An arginine, offering both a charged tip for hydrogen bonds and a long stem for packing, lay amid a helical site on the target, a TATA-binding protein interacting (TIP20) domain-containing protein from Mesangiospermae. The binder was a nanobody. All structures and binding effects described here were computed, not measured.

Target sequence: MGEQETSEDVGSHYDLSFLSNLLTDITCSKLLPVVINASKDRVPNIKFNVAKVLQSLIPIVDQSVVEKKIRPCLVELSEDPDVDVRFFASQALESSNQVMMS

Starting nanobody: QLQLVESGGGLVQPGGSLRLSCEASGFTFSKTIDYWYRQAPGKQRELVAFIGIKGRPTYADSVKGRFTISRDNAKNTVYLQMNSLRPEDTAIYYCAKYIISDEPSRFYWGKGTPVTVSS

Co-folded model of the target and the binder:
């Protein structure tokens, strides 16, 4: 069954890299859609916190998710009627550019 | 390619006014967010104002009522009208442009224009 070789290889590759990839997959498939849907709520405090959560996800998710999911949502929030929502969304957009440059 | 050039900075007395311009050379873009940042010596860069895709302006609390951002798309120019200037407005002012496109979106920075408010 290749058990000891497989176990040793799985152990050395399974640890932090596997857990990090699993967390990223769950974030993209489960958390991100809920957060983006919350960005459409009329309550300013909810949208404000959506912008903060999206900012925190930028270093965690793939660049393609940032470009295709996160940034478009932040652009929409930058147009929100509420000034605090607009200000935080713009700050999160700048943060996404810094991640790309590092 | 795209370059942003600020102008209109200088030395002014407290209570005075300045109008900063940020001219983009290159392509005309229809979906942009345009920003003014400033950085005083020894301080972190701070967002002062921005104008969104639909033309809605947003201001930092420290400049509300004194500063006005506007955009003239025909001239590819963004303005910051600064009235009732105070010594604490002394900083290097940078314009920035976030361009939304089908390709990867990009954030562009100008080189900055110094503003000094003092007697």
């Amino acid at each position: 069954m290749g058990e000891q070789e497989t176990s040793e290889d799985v152990g050395s590759h399974y640890d932090l890299s596997f857990l990090s990839n699993l967390l990223t997959d769950i974030t993209c498939s489960k958390l991100l859609p809920v957060v983006i849907n919350a960005s459409k709520d009329r309550v300013p405090n909810i949208k404000f916190n959506v912008a903060k959560v999206l900012q925190s996800l930028i270093p965690i998710v793939d660049q393609s998710v940032v470009e295709k999911k996160i940034r478009p949502c932040l652009v929409e929030l930058s147009e929100d009627p509420d000034v605090d929502v607009r200000f935080f969304a713009s700050q999160a957009l700048e943060s996404s550019n810094q991640v790309m440059m590092s | 390619q795209l370059q942003l050039v600020e102008s209109g900075g200088g030395l002014v007395q407290p209570g005075g006014s300045l109008r900063l311009s940020c001219e983009a050379s290159g392509f005309t873009f229809s979906k942009t967010i345009d920003y003014w940042y400033r950085q005083a010596p020894g301080k972190q860069r701070e967002l002062v104002a921005f104008i969104g895709i639909k033309g809605r302006p947003t201001y930092a609390d420290s400049v509300k009522g004194r500063f006005t951002i506007s955009r003239d798309n025909a001239k590819n120019t963004v303005y910051l009208q600064m009235n009732s200037l105070r010594p604490e407005d002394t900083a290097i002012y940078y314009c920035a442009k976030y361009i939304i496109s089908d390709e990867p979106s990009r954030f562009y920075w100008g080189k900055g224009t110094p503003v000094t408010v003092s007697s």

Numbering ran sequentially along each chain, without an antibody scheme. The binder's CDR2 loop met that arginine, target Arg86, along with target Glu79, Phe87 and Ser90. CDR3 covered target Val75, Leu93 and Asn97, while framework residues surrounded target Glu94. Each trial placed mutations in the parent sequence, meaning the best nanobody so far.

Trial 1 tested Phe50Val + Phe107Leu. Phe50 in CDR2 had rested against target Arg86, Phe87 and Ser90, and Phe107 in CDR3 against target Glu94 and Asn97. With both mutations in place, predicted binding fell sharply. No reliable pose emerged, perhaps because smaller aliphatic groups could not replace two broad rings.

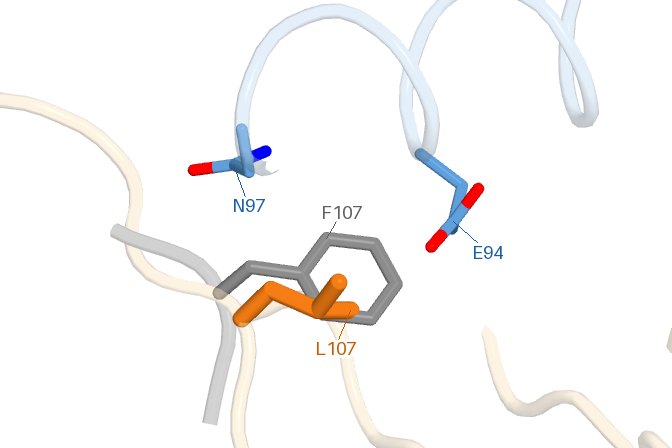
Phe107Leu beside target Glu94 and Asn97, with the old side chain gray, the new one orange and target residues blue. Here and below, any dashes link polar atoms that lie close in one sampled model; the text follows the consensus of the predictions, so the two can differ.

Trial 2 introduced Phe50His + Gly52Ile, changing the same CDR2 ring and a glycine that grazed target Glu79. Computationally, this binder compared very unfavorably with the parent sequence. Its placement was uncertain; a more polar ring or crowding at position 52 could have been responsible.

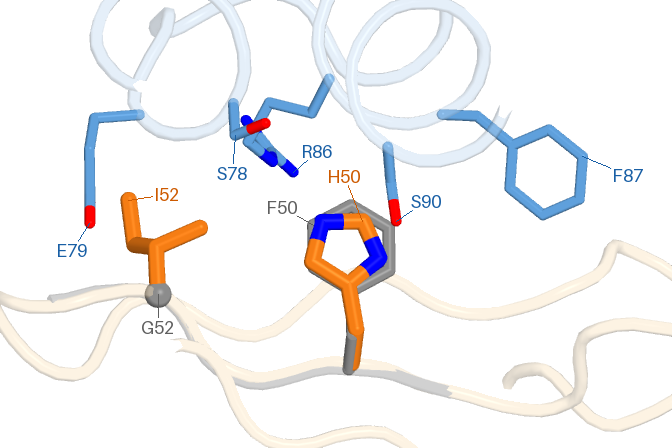
Phe50His + Gly52Ile overlaid on the parent pose, near target Glu79, Arg86, Phe87 and Ser90.

Trial 3, Gly52Asn + Phe107Lys, altered that glycine and the ring lying over target Glu94 and Asn97. The prediction was strongly affinity-reducing. Although lysine might in principle pair with glutamate, no dependable complex supported such a bridge.

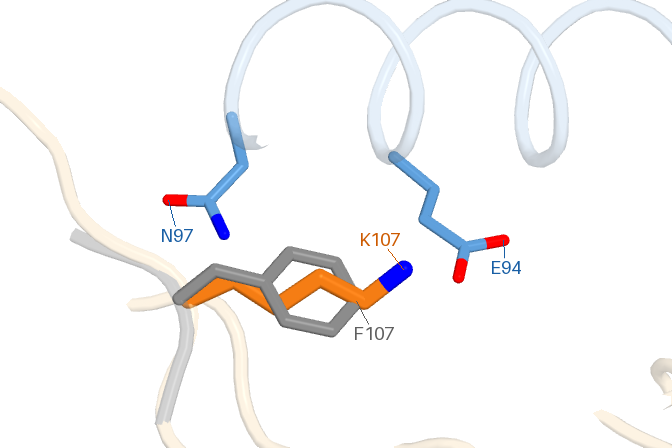
Phe107Lys overlaid on the parent pose, beside target Glu94 and Asn97.

Trial 4 combined Ile53Leu + Thr58Arg + Ser105Glu. The Ile53 backbone had hydrogen-bonded to target Glu79, Thr58 had bonded to target Arg86, and Ser105 had brushed target Glu67 and Arg71. Modelling classed the mutant as much weaker and could not place it reliably. Putting an arginine beside target Arg86 may have exchanged a hydrogen bond for repulsion.

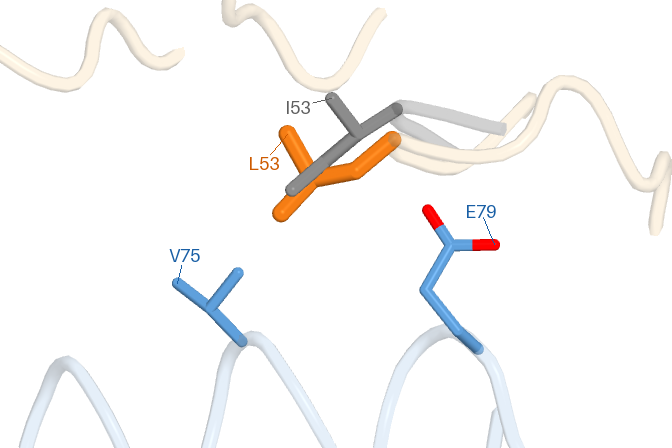
Ile53Leu overlaid on the parent pose, with target Val75 and Glu79.

Trial 5 tested Arg56Tyr + Pro104Glu. Arg56 had bonded to the backbone of target Glu79 and leaned on target Arg86 despite their like charges, while Pro104 had skimmed target Glu67. With this pair in place, predicted binding fell. The pose was unresolved, but a new negative charge near target Glu67 was a plausible cost.

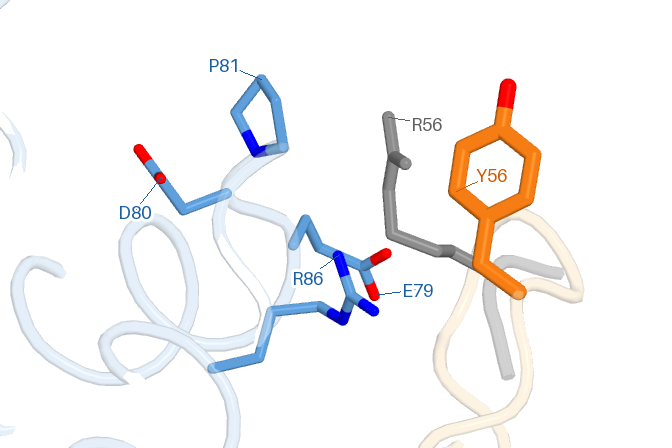
Arg56Tyr among target Glu79, Asp80, Pro81 and Arg86.

Trial 6, Gly52Ala + Thr58Leu, revisited the glycine near target Glu79 and the threonine bonded to target Arg86. Computationally, it bound far less favorably than the parent sequence, with no trustworthy pose. Leucine lacked threonine's hydroxyl, and position 52 may have had little room even for a methyl group.

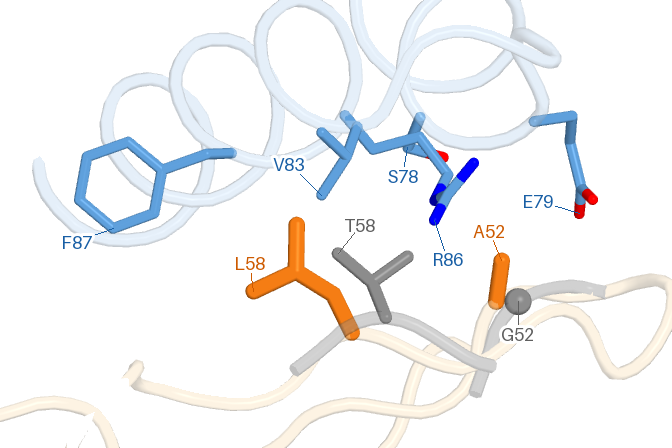
Gly52Ala + Thr58Leu near target Glu79, Val83, Arg86 and Phe87.

Trial 7 paired Ile53Leu + Phe107Trp, at the backbone link to target Glu79 and the ring on target Glu94 and Asn97. The prediction was affinity-neutral, so the starting sequence remained the parent. Leu53 kept the backbone bond and added packing on target Glu79, Trp107 extended to target Leu93, and binder Trp109 reached target Met101. Additional contact alone brought no evident advantage.

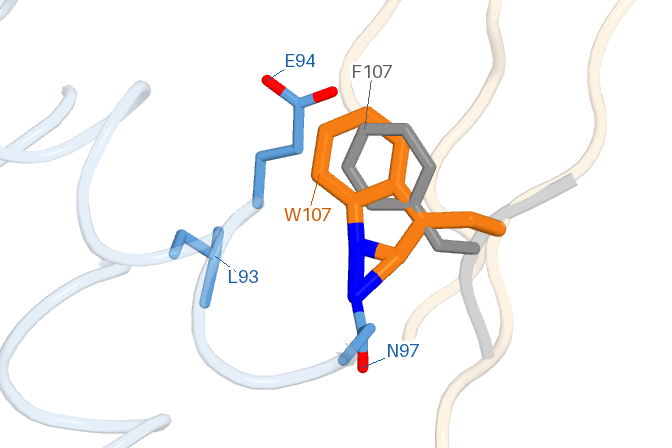
Phe107Trp with target Leu93, Glu94 and Asn97.

Trial 8 introduced Ile33Leu + Ile99Val. Ile33 in CDR1 had lightly touched target Ser78 and Leu93, whereas Ile99 had no lasting target contact. The mutant was classed as affinity-enhancing in the modelling and became the parent sequence. Leu33 only grazed target Val75 and Ser78, and Val99 stayed off the target, so their own contacts explained little. Binder Leu47 and Tyr98 gained packing on target Gln91 and Val75, respectively, suggesting a subtle reseating.

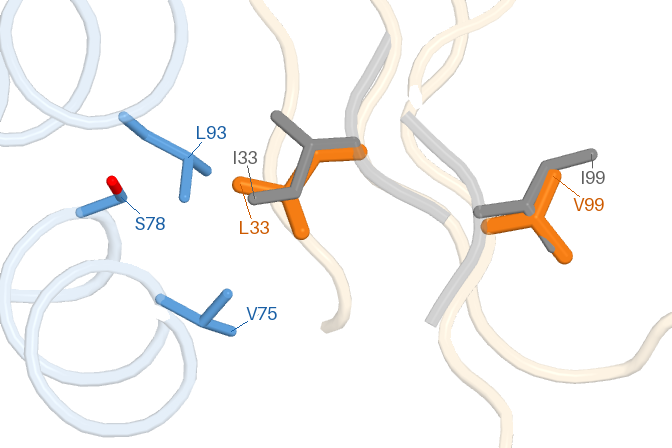
Ile33Leu + Ile99Val with target Val75, Ser78 and Leu93.

Trial 9 tested Arg56Ile + Phe107Trp. In this parent, Arg56 lay against target Arg86, and Phe107 covered target Leu93, Glu94 and Asn97. With both in place, predicted binding rose, and they were carried forward. The new side chains kept those packing partners. Binder Tyr35 and Lys54 gained packing on target Ser90 and Glu79, respectively, while Phe50 lost target Phe87. Isoleucine probably preserved contact with the arginine without its former repulsion, although neither mutation was tested alone.

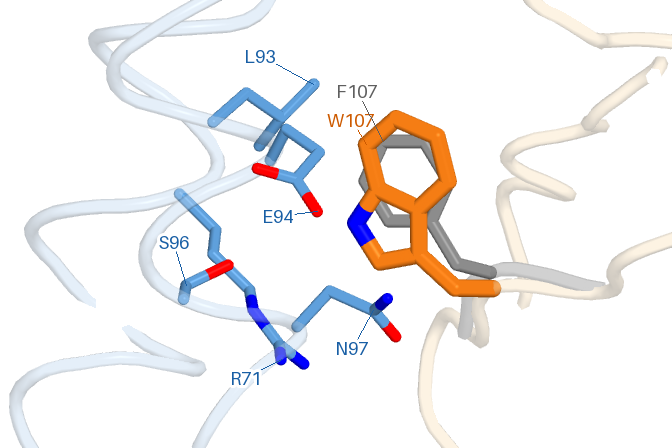
Phe107Trp among target Arg71, Leu93, Glu94, Ser96 and Asn97.

Trial 10 combined Phe50Ile + Ile53Leu. Phe50 now sat against target Ser78, Arg86 and Ser90, and the Ile53 backbone still held target Glu79. Computed binding was far less favorable than the parent's, and the pose was uncertain. Since Ile53Leu had been tolerated in trial 7, the missing ring was the likelier cause.

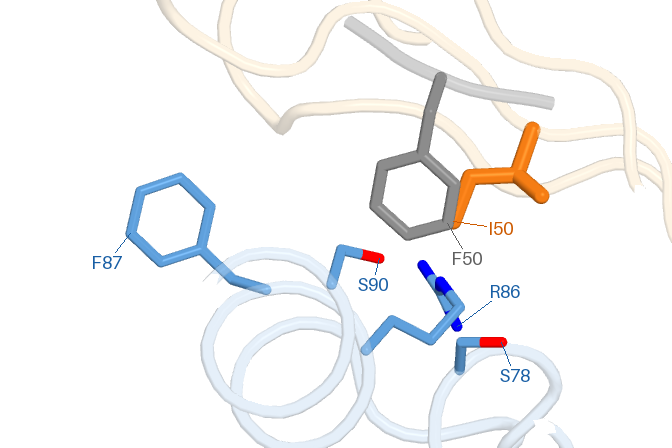
Phe50Ile facing target Ser78, Arg86, Phe87 and Ser90.

Trial 11, Phe50Gln + Thr58Trp + Ser105Leu, replaced that ring, the threonine contacting target Arg86 and Phe87, and the serine bordering target Glu67 and Arg71. The prediction was strongly affinity-reducing. No convincing complex formed, possibly because two partners of target Arg86 changed at once.

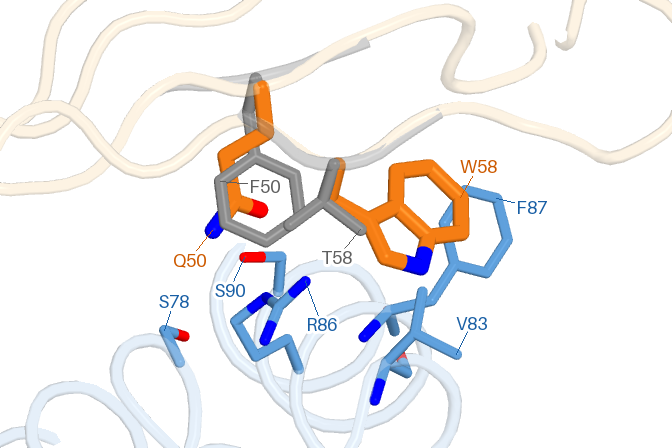
Phe50Gln + Thr58Trp overlaid on the parent pose, near target Val83, Arg86, Phe87 and Ser90.

Trial 12 tested Phe50Leu + Ile53Leu, again at the ring beside target Arg86 and the backbone link to target Glu79. Modelling classed this mutant as much weaker, without a settled pose. Leucine's result, like isoleucine's, suggested that position 50 needed shape as well as hydrophobicity.

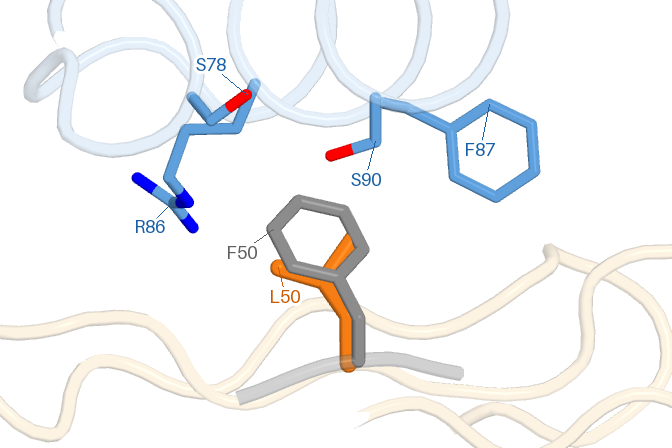
Phe50Leu facing target Ser78, Arg86, Phe87 and Ser90.

Trial 13 introduced Tyr35Glu + Phe50Trp + Ile100Val. Tyr35 and Phe50 had shared target Ser90, and Ile100 had just reached target Val75. With these in place, predicted binding dropped steeply. The geometry was unreliable; tryptophan may have been too large, or glutamate costly to bury.

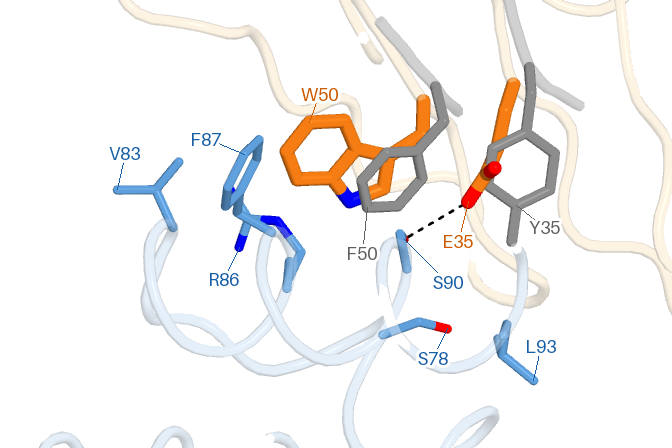
Tyr35Glu + Phe50Trp near target Ser78, Arg86, Phe87, Ser90 and Leu93.

Trial 14, Phe50His + Tyr59Ile, changed the CDR2 phenylalanine and a tyrosine at the edge of target Phe87. Computationally, it compared very unfavorably with the parent sequence. His50 retained target Ser78 but lost target Arg86 and Ser90, and Ile59 made no persistent contact. A new backbone bond from binder Pro57 to target Arg86 apparently could not offset the lost packing.

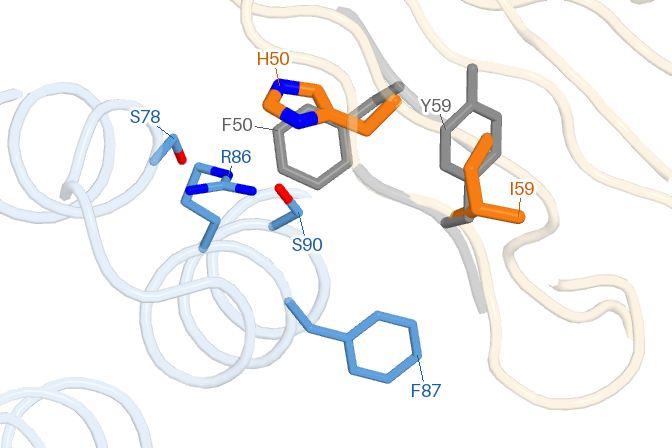
Phe50His + Tyr59Ile with target Ser78, Arg86, Phe87 and Ser90.

Trial 15 altered CDR3 with Tyr98Phe + Ser101Tyr + Pro104Gly. Tyr98 had packed against target Val75 and Leu93, Pro104 against target Glu67, and Ser101 had no stable target partner. The prediction was affinity-enhancing, and all three entered the parent sequence. Phe98 kept its partners and added target Arg71, Tyr101 remained unengaged, and Gly104 only brushed target Glu67. Unchanged binder Ser105 now hydrogen-bonded to target Glu67 and Arg71. Glycine's flexibility may have let the loop settle, but the contributions could not be separated.

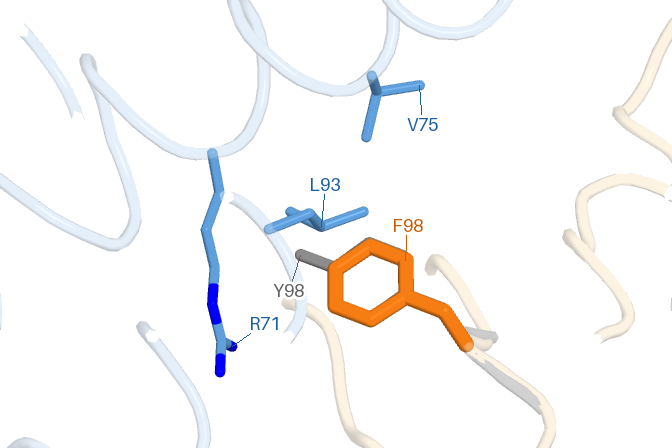
Tyr98Phe beside target Arg71, Val75 and Leu93.

Trial 16 tested Lys31Arg + Leu33Ile + Glu103Asp. Leu33 had skimmed target Val75, Ser78 and Ser90, while the other two lacked regular target contact. Modelling classed the mutant as affinity-reducing, and it was set aside. Ile33 packed on target Val75, and binder Phe50 exchanged target Ser78 for Phe87. Binder Tyr35 and Leu47 lost their packing on target Ser90 and Gln91. Together with trial 8, this hinted that position 33 influenced how other residues sat.

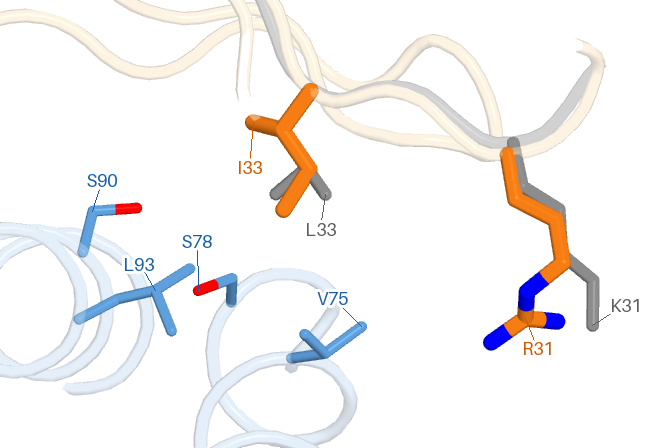
Lys31Arg + Leu33Ile with target Val75, Ser78, Ser90 and Leu93.

The best design overall came from trial 15 and was predicted to bind far better than the start. It carried Ile33Leu + Arg56Ile + Tyr98Phe + Ile99Val + Ser101Tyr + Pro104Gly + Phe107Trp, and its interface was modelled with confidence.

Final nanobody: QLQLVESGGGLVQPGGSLRLSCEASGFTFSKTLDYWYRQAPGKQRELVAFIGIKGIPTYADSVKGRFTISRDNAKNTVYLQMNSLRPEDTAIYYCAKFVIYDEGSRWYWGKGTPVTVSS

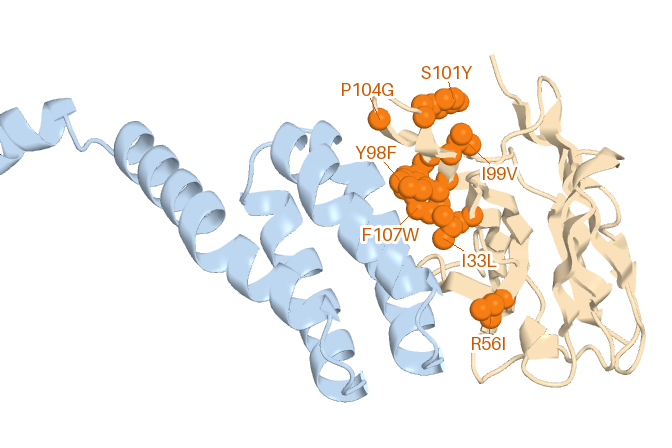
The final complex, with the target pale blue, the binder pale orange and side chains differing from the start as orange spheres.

Around target Arg86, the predictions favored a binder with phenylalanine at 50, an uncharged isoleucine at 56 and a hydrogen-bonding threonine at 58, while the backbone at 53 and 54 held target Glu79. In CDR3, they favored Phe98 against target Arg71, Val75 and Leu93, and Ser105 bonded to target Glu67 and Arg71. Binder Trp107 covered target Leu93, Glu94 and Asn97 and bonded to the backbone of that leucine. Leucine appeared preferable at binder position 33. Framework Tyr37, Trp109 and the salt-bridging Arg45 enclosed target Glu94 but were never varied.

The predictions disfavored every variant that replaced binder Phe50 or Thr58, enlarged Gly52, or put glutamate near target Glu67, although each such change came with others. Overall, they favored keeping that CDR2 core, avoiding like charges across the interface, and refining the packing around it.